The target was a bacterial protein containing an HTH cro/C1-type domain, a small helix-turn-helix fold.

Target sequence: MDFGTYIREARLRLQEEDRRTYSLRQVAERVGIEPSYLSKIERGIFPPPSEETIVLIAQELHEDKDVLLAMAGKLSSDLKAIITARPKLFAQVLRQMKQMPDDAILEISREVKDGDW

The binder was an antibody Fv, numbered here sequentially along each chain.

Starting sequences: VH: DVQLQESGPSLVKPSQTLSLTCSVTGDSITSDDWSWIRKFPGNRLEYMGYVYDDGSAFYNPSLKSRISITRDTSKNQYYLDLNSVTTEDTATYYCANDDGDYWGQGTLVTVSA VL: DIVLTQSPATLSVTPGNSVSLSCRASQSIKNKLHWYQQKSHESPRLLIKYTNELASGIPSRFSGSGSGTDFTLSINSVETEDFGMYFCQQSKNKLETFGGGTKLEIK

The predicted pose of the binder on its target:
Amino acid sequence: MDFGTYIREARLRLQEEDRRTYSLRQVAERVGIEPSYLSKIERGIFPPPSEETIVLIAQELHEDKDVLLAMAGKLSSDLKAIITARPKLFAQVLRQMKQMPDDAILEISREVKDGDW
Amino acid sequence: DVQLQESGPSLVKPSQTLSLTCSVTGDSITSDDWSWIRKFPGNRLEYMGYVYDDGSAFYNPSLKSRISITRDTSKNQYYLDLNSVTTEDTATYYCANDDGDYWGQGTLVTVSA
Amino acid sequence: DIVLTQSPATLSVTPGNSVSLSCRASQSIKNKLHWYQQKSHESPRLLIKYTNELASGIPSRFSGSGSGTDFTLSINSVETEDFGMYFCQQSKNKLETFGGGTKLEIK
Repeated sequence: MDFGTYIREARLRLQEEDRRTYSLRQVAERVGIEPSYLSKIERGIFPPPSEETIVLIAQELHEDKDVLLAMAGKLSSDLKAIITARPKLFAQVLRQMKQMPDDAILEISREVKDGDW
Repeated sequence: DVQLQESGPSLVKPSQTLSLTCSVTGDSITSDDWSWIRKFPGNRLEYMGYVYDDGSAFYNPSLKSRISITRDTSKNQYYLDLNSVTTEDTATYYCANDDGDYWGQGTLVTVSA
Repeated sequence: DIVLTQSPATLSVTPGNSVSLSCRASQSIKNKLHWYQQKSHESPRLLIKYTNELASGIPSRFSGSGSGTDFTLSINSVETEDFGMYFCQQSKNKLETFGGGTKLEIK
């Protein structure tokens, strides 16, 4: 699912419960962008916006900013800092995880969370 | 700046279809949700329905069998069709964006024989 | 349908005095209550959105308060340009409804 479709579907789900608050115009205004710009992003006519704008969209739509950034082909500055602090290690870890099925990755995530580190 | 203007007949005979156009300038109709609202003699306001940014519509259930709201994105216009009118449909008709920030001037439509 | 009952129907005031207009909803609408002004031969003008947010370009003498079912529009130091009709509107449900209006007139 591309970035534009994802944010549109997230917005429409919220609009089912609160129609005016989550209209395209109202979301665009709270994010600080032109409604026509948001419309073209949602329809895939324009590429995903800047990192700053994506973070604001995530906040307004109650979405995870790092998920939206990843769908836009971007990475948040704090995640970049984590990777660049240990580039050889994280490059190796990501390459090893590349072949793993989703449930194996989730199991690793639980081990990291619950481990004594 | 967003501007809206209603156009259409000021007099319609009973049983006919009332058809109005809202022309929108200053923004694309794909960038908002758009409404039709009417004001009866005696100052009662009624929300007739709206069209979403994707062109789908919601209609007031009291009008559902008679009302249609459509749009033409190439002309940047949206439309009201109200079928089988009676004298009780005499009102001033407004187009507006759904948030209420922008309204047309209103057009009085009288239904009489 | 959510019924909005506005009171009083007519309010006479001398310019310079302050007034409050009431809107009561038949069921809770949380904060989804908006206020409009309409003068003769003009379109409605949004004054207050979401109970207490002043719309763009609206003077600070207008304010809104309330929650749930009971809402108030307040006008401090009424000016001659403020006379006209005032309507509340709810946006809690897909079928949005208006109150019957309060006429603000010179005493």

The site centred on a target loop bearing Asp18, Arg19, Arg20 and Thr21. The flanking helices contributed Arg8, Arg11, Leu12, Gln15 and Glu16 on one side and Arg25 and Gln26 on the other, with Pro35 to Arg43 alongside. All structures and outcomes here were computed rather than measured, and may not reflect real binding. The starting design served as the first reference.

The first variant changed heavy-chain Ser31 to Asp and Asp53 to Glu. Ser31 had rested against target Pro35, while Asp53 had formed salt bridges with target Arg8 and Arg11, close to Glu42. The variant was predicted to bind far less readily. It could not be placed reliably on the target, so no contacts explained the loss, although a longer acid might have pressed closer to the like-charged Glu42.

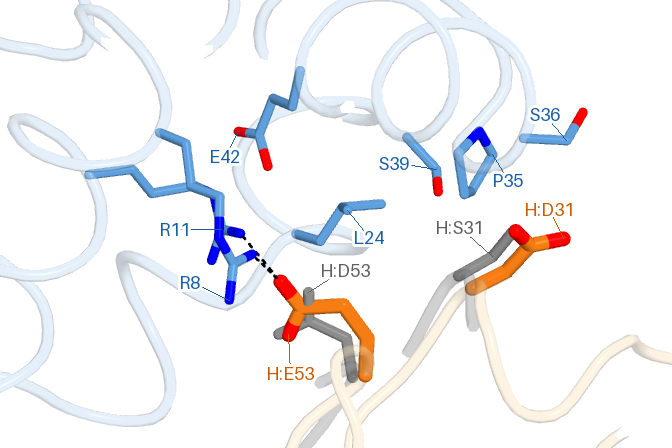
Heavy-chain Ser31 to Asp and Asp53 to Glu near target Arg8, Arg11, Pro35 and Glu42, with old side chains gray, new ones orange and target residues blue. Only one of the repeated predictions is pictured each time, with dashes for its possible hydrogen bonds; some don't hold up in repeat predictions, and the text doesn't count them.

Next came heavy-chain Ser31 to Arg, again beside target Pro35, with heavy-chain Tyr50 to Arg. The tyrosine had lain against target Arg19 and hydrogen-bonded to it. The model indicated severely impaired binding. No dependable arrangement emerged, but added positive charge was plausibly repelled by this arginine-rich surface.

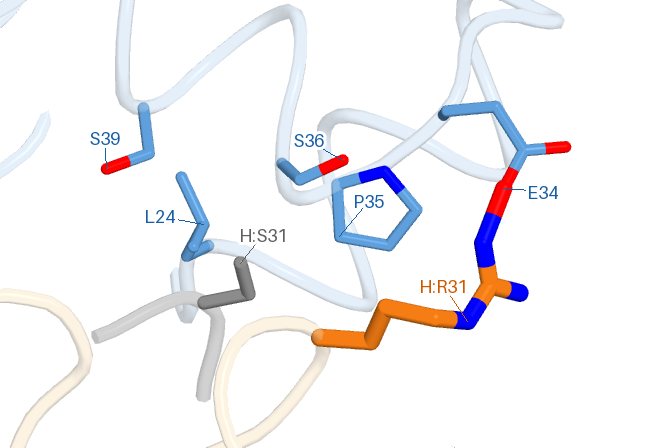
Heavy-chain Ser31 to Arg near target Pro35, Ser36 and Ser39.

Heavy-chain Ser31 to Pro, at the same Pro35 contact, was paired with light-chain Tyr50 to His, at a hydrogen bond to target Thr21. The prediction placed this variant below the reference. The proline touched target Pro35, Ser36 and Ser39, but the histidine only grazed the target loop. Heavy-chain Asp27 and Asp32 lost contacts with target Arg25, and heavy-chain Thr30 lost its backbone hydrogen bond to target Ser39, suggesting that proline had distorted CDR-H1.

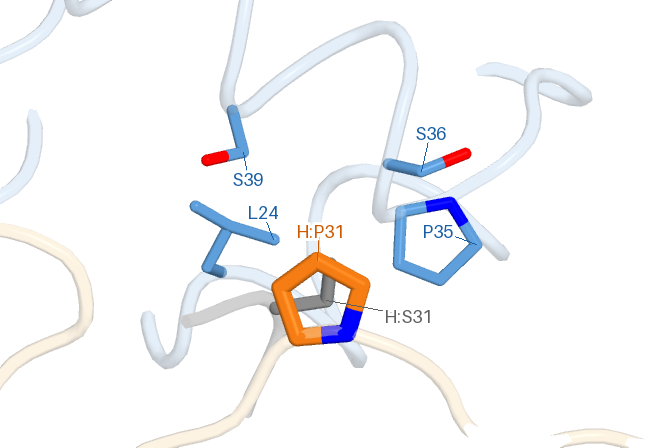
Heavy-chain Ser31 to Pro beside target Pro35, Ser36 and Ser39.

Heavy-chain Ser31 to Pro was then combined with heavy-chain Tyr50 to Gly, altering the residues that met target Pro35 and Arg19, respectively. Compared with the reference, this was predicted to reduce affinity sharply. The binding geometry was uncertain. Since the proline variant above had still docked, losing the ring against Arg19 was a reasonable suspect.

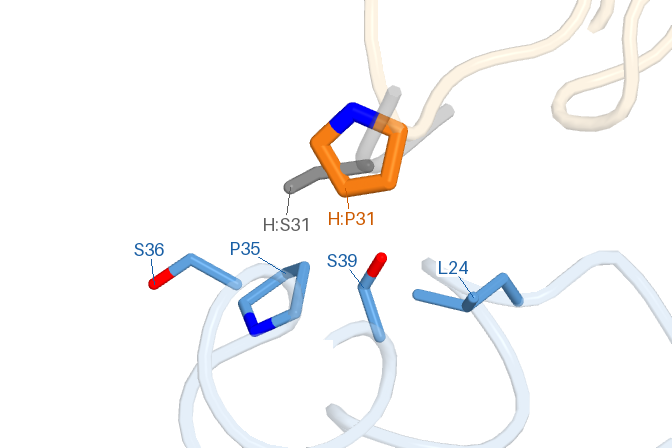
Heavy-chain Ser31 to Pro, shown with target Leu24, Pro35 and Ser39.

In the light chain, Asn31 to Lys was made with Lys32 to Leu. Asn31 had no consistent target contact, and Lys32 had formed a salt bridge with target Asp18. The modelled hold on the target tightened, and this variant became the reference. Lys31 stayed clear of the target, while Leu32 lay against Asp18. Heavy-chain Asp33 traded its hydrogen bond to target Gln15 for a salt bridge with Arg19, and heavy-chain Tyr52 drew away from both. Exposed salt bridges often contribute little, and removing a charge so near the target's arginines may have helped.

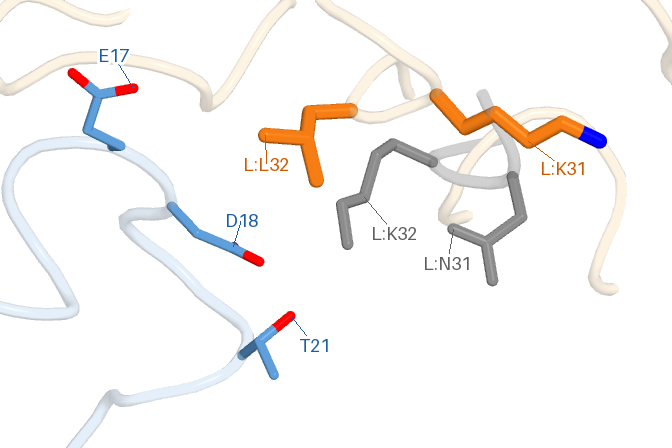
Light-chain Asn31 to Lys and Lys32 to Leu near target Glu17, Asp18 and Thr21.

The next variant carried light-chain Tyr50 to Lys and Ser91 to Glu. Both old residues had touched target Arg20; Tyr50 had also hydrogen-bonded to the backbone of target Thr21, and Ser91, through its own backbone, to that of Arg19. The variant was expected to bind less readily. Lys50 formed a salt bridge with target Asp18 and Glu91 one with Arg20, but Glu91 also sat near the like-charged Asp18. Repulsion and the cost of burying charges may have outweighed the new pairings.

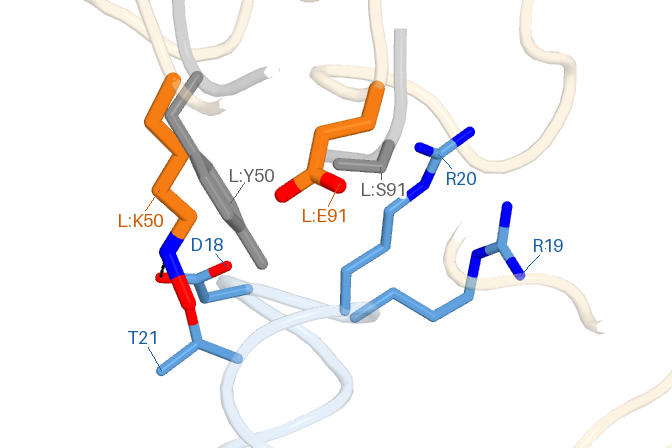
Light-chain Tyr50 to Lys and Ser91 to Glu beside target Asp18, Arg20 and Thr21.

Heavy-chain Tyr52 to Phe was tested with heavy-chain Asn97 to Gln. Tyr52 had leaned on target Leu12, and Asn97 had only brushed target Arg25. The model indicated essentially unaltered binding. Phe52 lightly touched target Gln15 and Arg19, and Gln97 remained at the fringe of Arg25, so neither the hydroxyl nor the exact amide length seemed important.

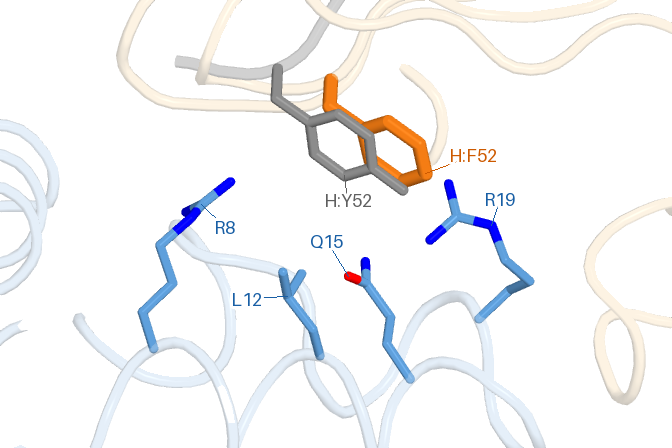
Heavy-chain Tyr52 to Phe near target Leu12, Gln15 and Arg19.

Light-chain Lys31 to Asn, a reversion at a position off the target, came with light-chain Lys94 to Leu, where the lysine had just skimmed target Arg19 in this reference. The prediction placed the variant about level with the reference. Leu94 settled against target Gln15 and Glu16, and Asn31 again made no lasting contact. This hinted that Leu32 had supplied the earlier gain, though the accompanying mutation prevented a clean assignment.

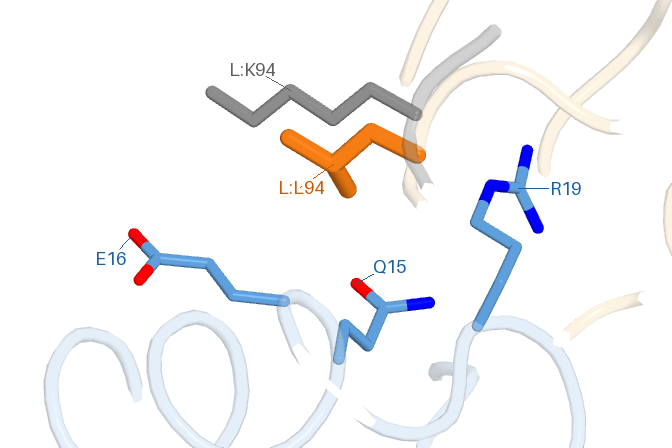
Light-chain Lys94 to Leu beside target Gln15, Glu16 and Arg19.

Heavy-chain Asp33 to Arg was combined with light-chain Tyr50 to Phe. Asp33 had made the salt bridge with target Arg19, and Tyr50 had contacted target Arg20 and the Thr21 backbone. Relative to the reference, the pair was predicted to lower affinity greatly. The model found no convincing fit. Reversing a charge directly opposite Arg19 seemed a likelier cause than removing a hydroxyl.

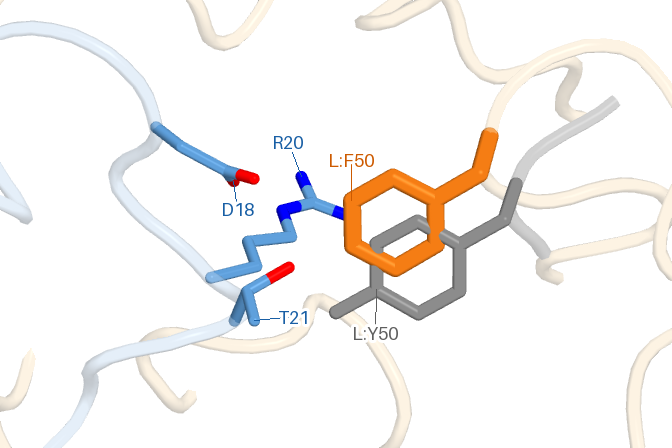
Light-chain Tyr50 to Phe near target Asp18, Arg20 and Thr21.

Another variant changed heavy-chain Asp54 to Tyr and Asp98 to Gly. Asp54 had formed a salt bridge with target Arg8 and touched Arg43; Asp98 had formed one with target Arg19 and a backbone hydrogen bond to Arg20. The computed hold on the target strengthened, making this the new reference. Tyr54 lay against target Leu12, and the Gly98 backbone hydrogen-bonded to Arg19. Heavy-chain Tyr52 regained its contacts with target Gln15 and Arg19. Covering the hydrophobic Leu12 and easing the crowding of acids around Arg19 could each have helped.

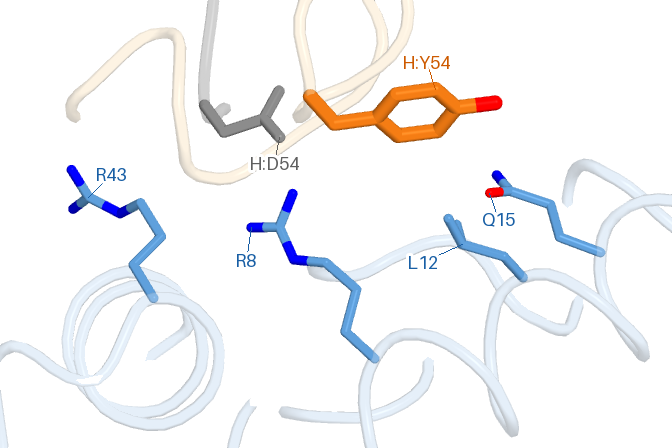
Heavy-chain Asp54 to Tyr among target Arg8, Leu12, Gln15 and Arg43.

Light-chain Ser91 to Tyr was made with light-chain Lys94 to Arg. Ser91 had sat against target Arg20, and Lys94 by then formed a salt bridge with target Glu16. The variant was predicted to bind much less readily. Tyr91 still touched Arg20, but Arg94 had no stable partner. Since leucine had been tolerated at 94, crowding around Arg20 by the new ring was a plausible cause, though the contacts did not establish it.

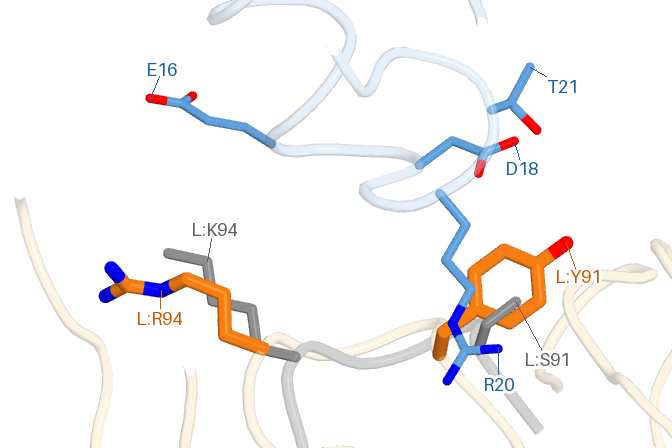
Light-chain Ser91 to Tyr and Lys94 to Arg near target Glu16, Asp18 and Arg20.

Heavy-chain Asp32 to Gln was paired with light-chain Glu96 to Trp. Asp32 had formed a salt bridge with target Arg25, and Glu96 had bridged target Arg19 and Arg20. The model indicated badly impaired binding. No trustworthy complex resulted. Replacing the acid between the central arginines with a bulky indole was probably costly, although the loss at Arg25 could also have contributed.

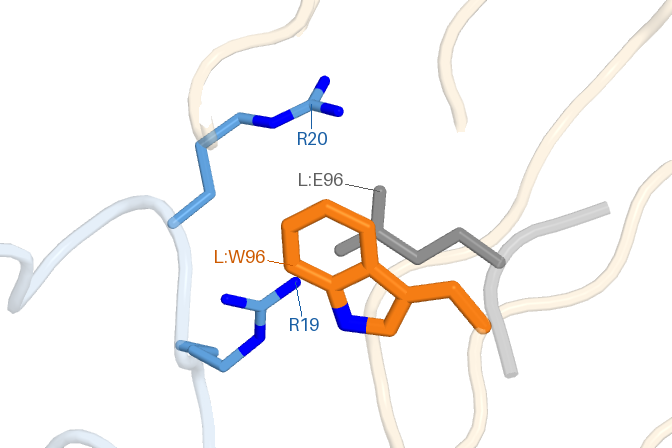
Light-chain Glu96 to Trp beside target Arg19 and Arg20.

Then came heavy-chain Ser31 to Asn, at the contact with target Pro35, and light-chain Tyr50 to Ala, at the hydrogen bonds to target Thr21. The prediction put the variant roughly level with the reference. Asn31 touched target Pro35 and Ser36, while Ala50 no longer engaged the target. The Thr21 bonds thus appeared dispensable, which cast further suspicion on the mutations that had accompanied earlier changes to this tyrosine.

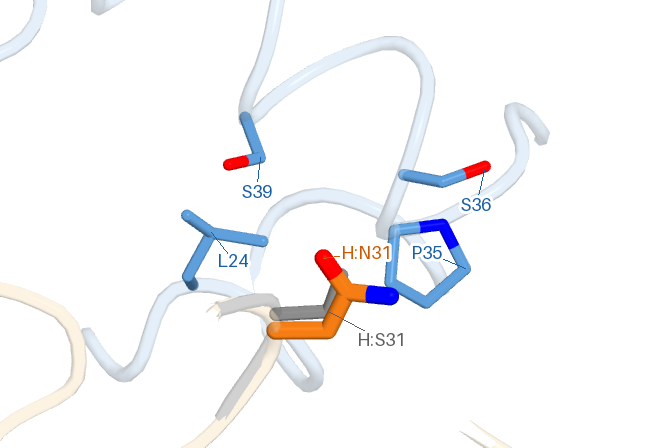
Heavy-chain Ser31 to Asn near target Pro35, Ser36 and Ser39.

Heavy-chain Asp27 to Pro was tested with heavy-chain Asp33 to Ser. Asp27 had formed a salt bridge with target Arg25, and Asp33 one with target Arg19, along with a hydrogen bond to Gln15. Compared with the reference, this was predicted to reduce affinity. Pro27 lost touch with the target, and Ser33 offered only a hydrogen bond to Arg19. Weaker charge pairing or a stiffened CDR-H1 could have accounted for the decline.

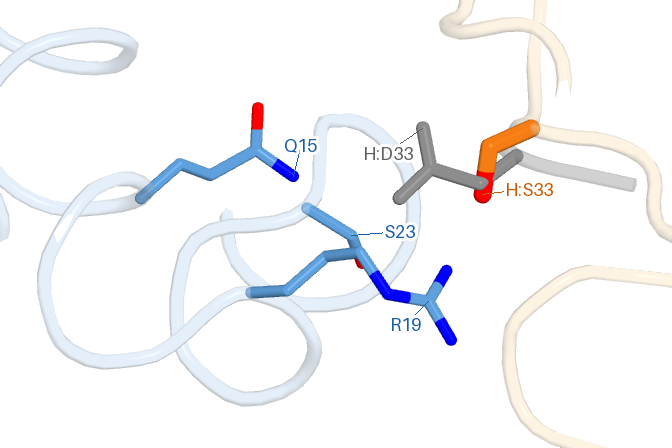
Heavy-chain Asp33 to Ser near target Gln15, Arg19 and Ser23.

Heavy-chain Asp27 to Glu, at the salt bridge with target Arg25, was combined with light-chain Ser91 to Ala, against target Arg20. The modelled hold on the target was little changed. Glu27 kept the salt bridge and Ala91 kept the contact, suggesting that small size mattered more at 91 than the hydroxyl did.

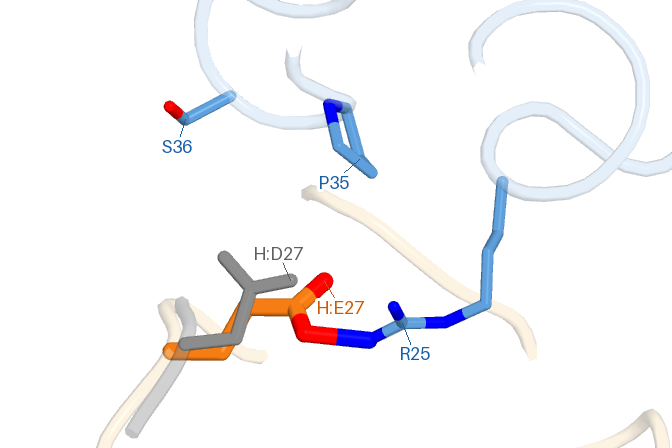
Heavy-chain Asp27 to Glu beside target Arg25, Pro35 and Ser36.

Heavy-chain Asp27 to Trp was made with heavy-chain Thr30 to Glu. Asp27 had paired with target Arg25, and the Thr30 backbone had hydrogen-bonded to target Ser39. The variant was expected to bind about as readily as before. Trp27 lay against target Arg25 and Pro35, while Glu30 kept the backbone bond and added a salt bridge with target Arg43. These new contacts may simply have offset the lost charge pair.

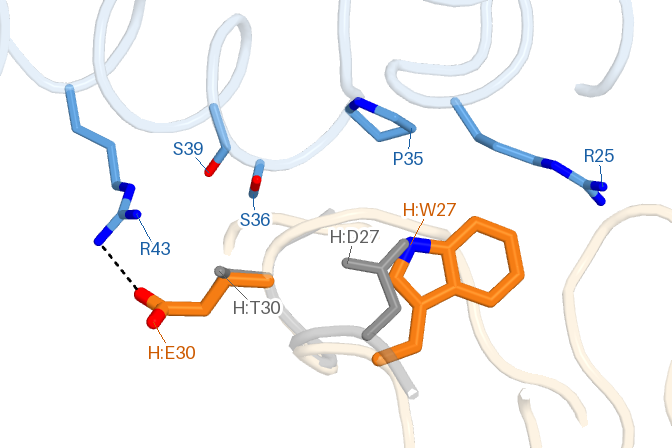
Heavy-chain Asp27 to Trp and Thr30 to Glu near target Arg25, Pro35, Ser39 and Arg43.

The best design overall carried light-chain Asn31 to Lys and Lys32 to Leu, with heavy-chain Asp54 to Tyr and Asp98 to Gly. It was predicted to bind far better than the starting design, through a confidently modelled interface.

Final sequences: VH: DVQLQESGPSLVKPSQTLSLTCSVTGDSITSDDWSWIRKFPGNRLEYMGYVYDYGSAFYNPSLKSRISITRDTSKNQYYLDLNSVTTEDTATYYCANGDGDYWGQGTLVTVSA VL: DIVLTQSPATLSVTPGNSVSLSCRASQSIKKLLHWYQQKSHESPRLLIKYTNELASGIPSRFSGSGSGTDFTLSINSVETEDFGMYFCQQSKNKLETFGGGTKLEIK

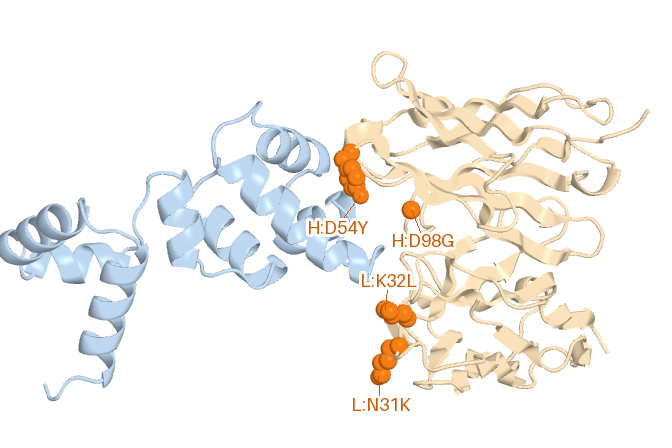
The whole final complex, with the target pale blue, the binder pale orange and side chains that differ from the start as orange spheres.

Because mutations came in pairs, individual preferences remained inferences. The predictions favored a binder built around target Arg19 and Arg20, with acids at light-chain 96 and heavy-chain 33, an aromatic ring at heavy-chain 50 and a small residue at light-chain 91. On the flanks, they favored keeping heavy-chain Asp32 against target Arg25 and heavy-chain Asp53 against target Arg8 and Arg11.

More salt bridges were not always better. The preferred design placed light-chain Leu32 against target Asp18, heavy-chain Tyr54 over target Leu12 and heavy-chain Gly98 beside target Arg19, all in place of charged residues. Light-chain 50 tolerated alanine, heavy-chain 27 accepted glutamate or tryptophan, and heavy-chain 31 suited serine or asparagine. The predictions argued against positive charge facing the target's arginines, proline in CDR-H1, and bulky side chains at light-chain 91 and 96.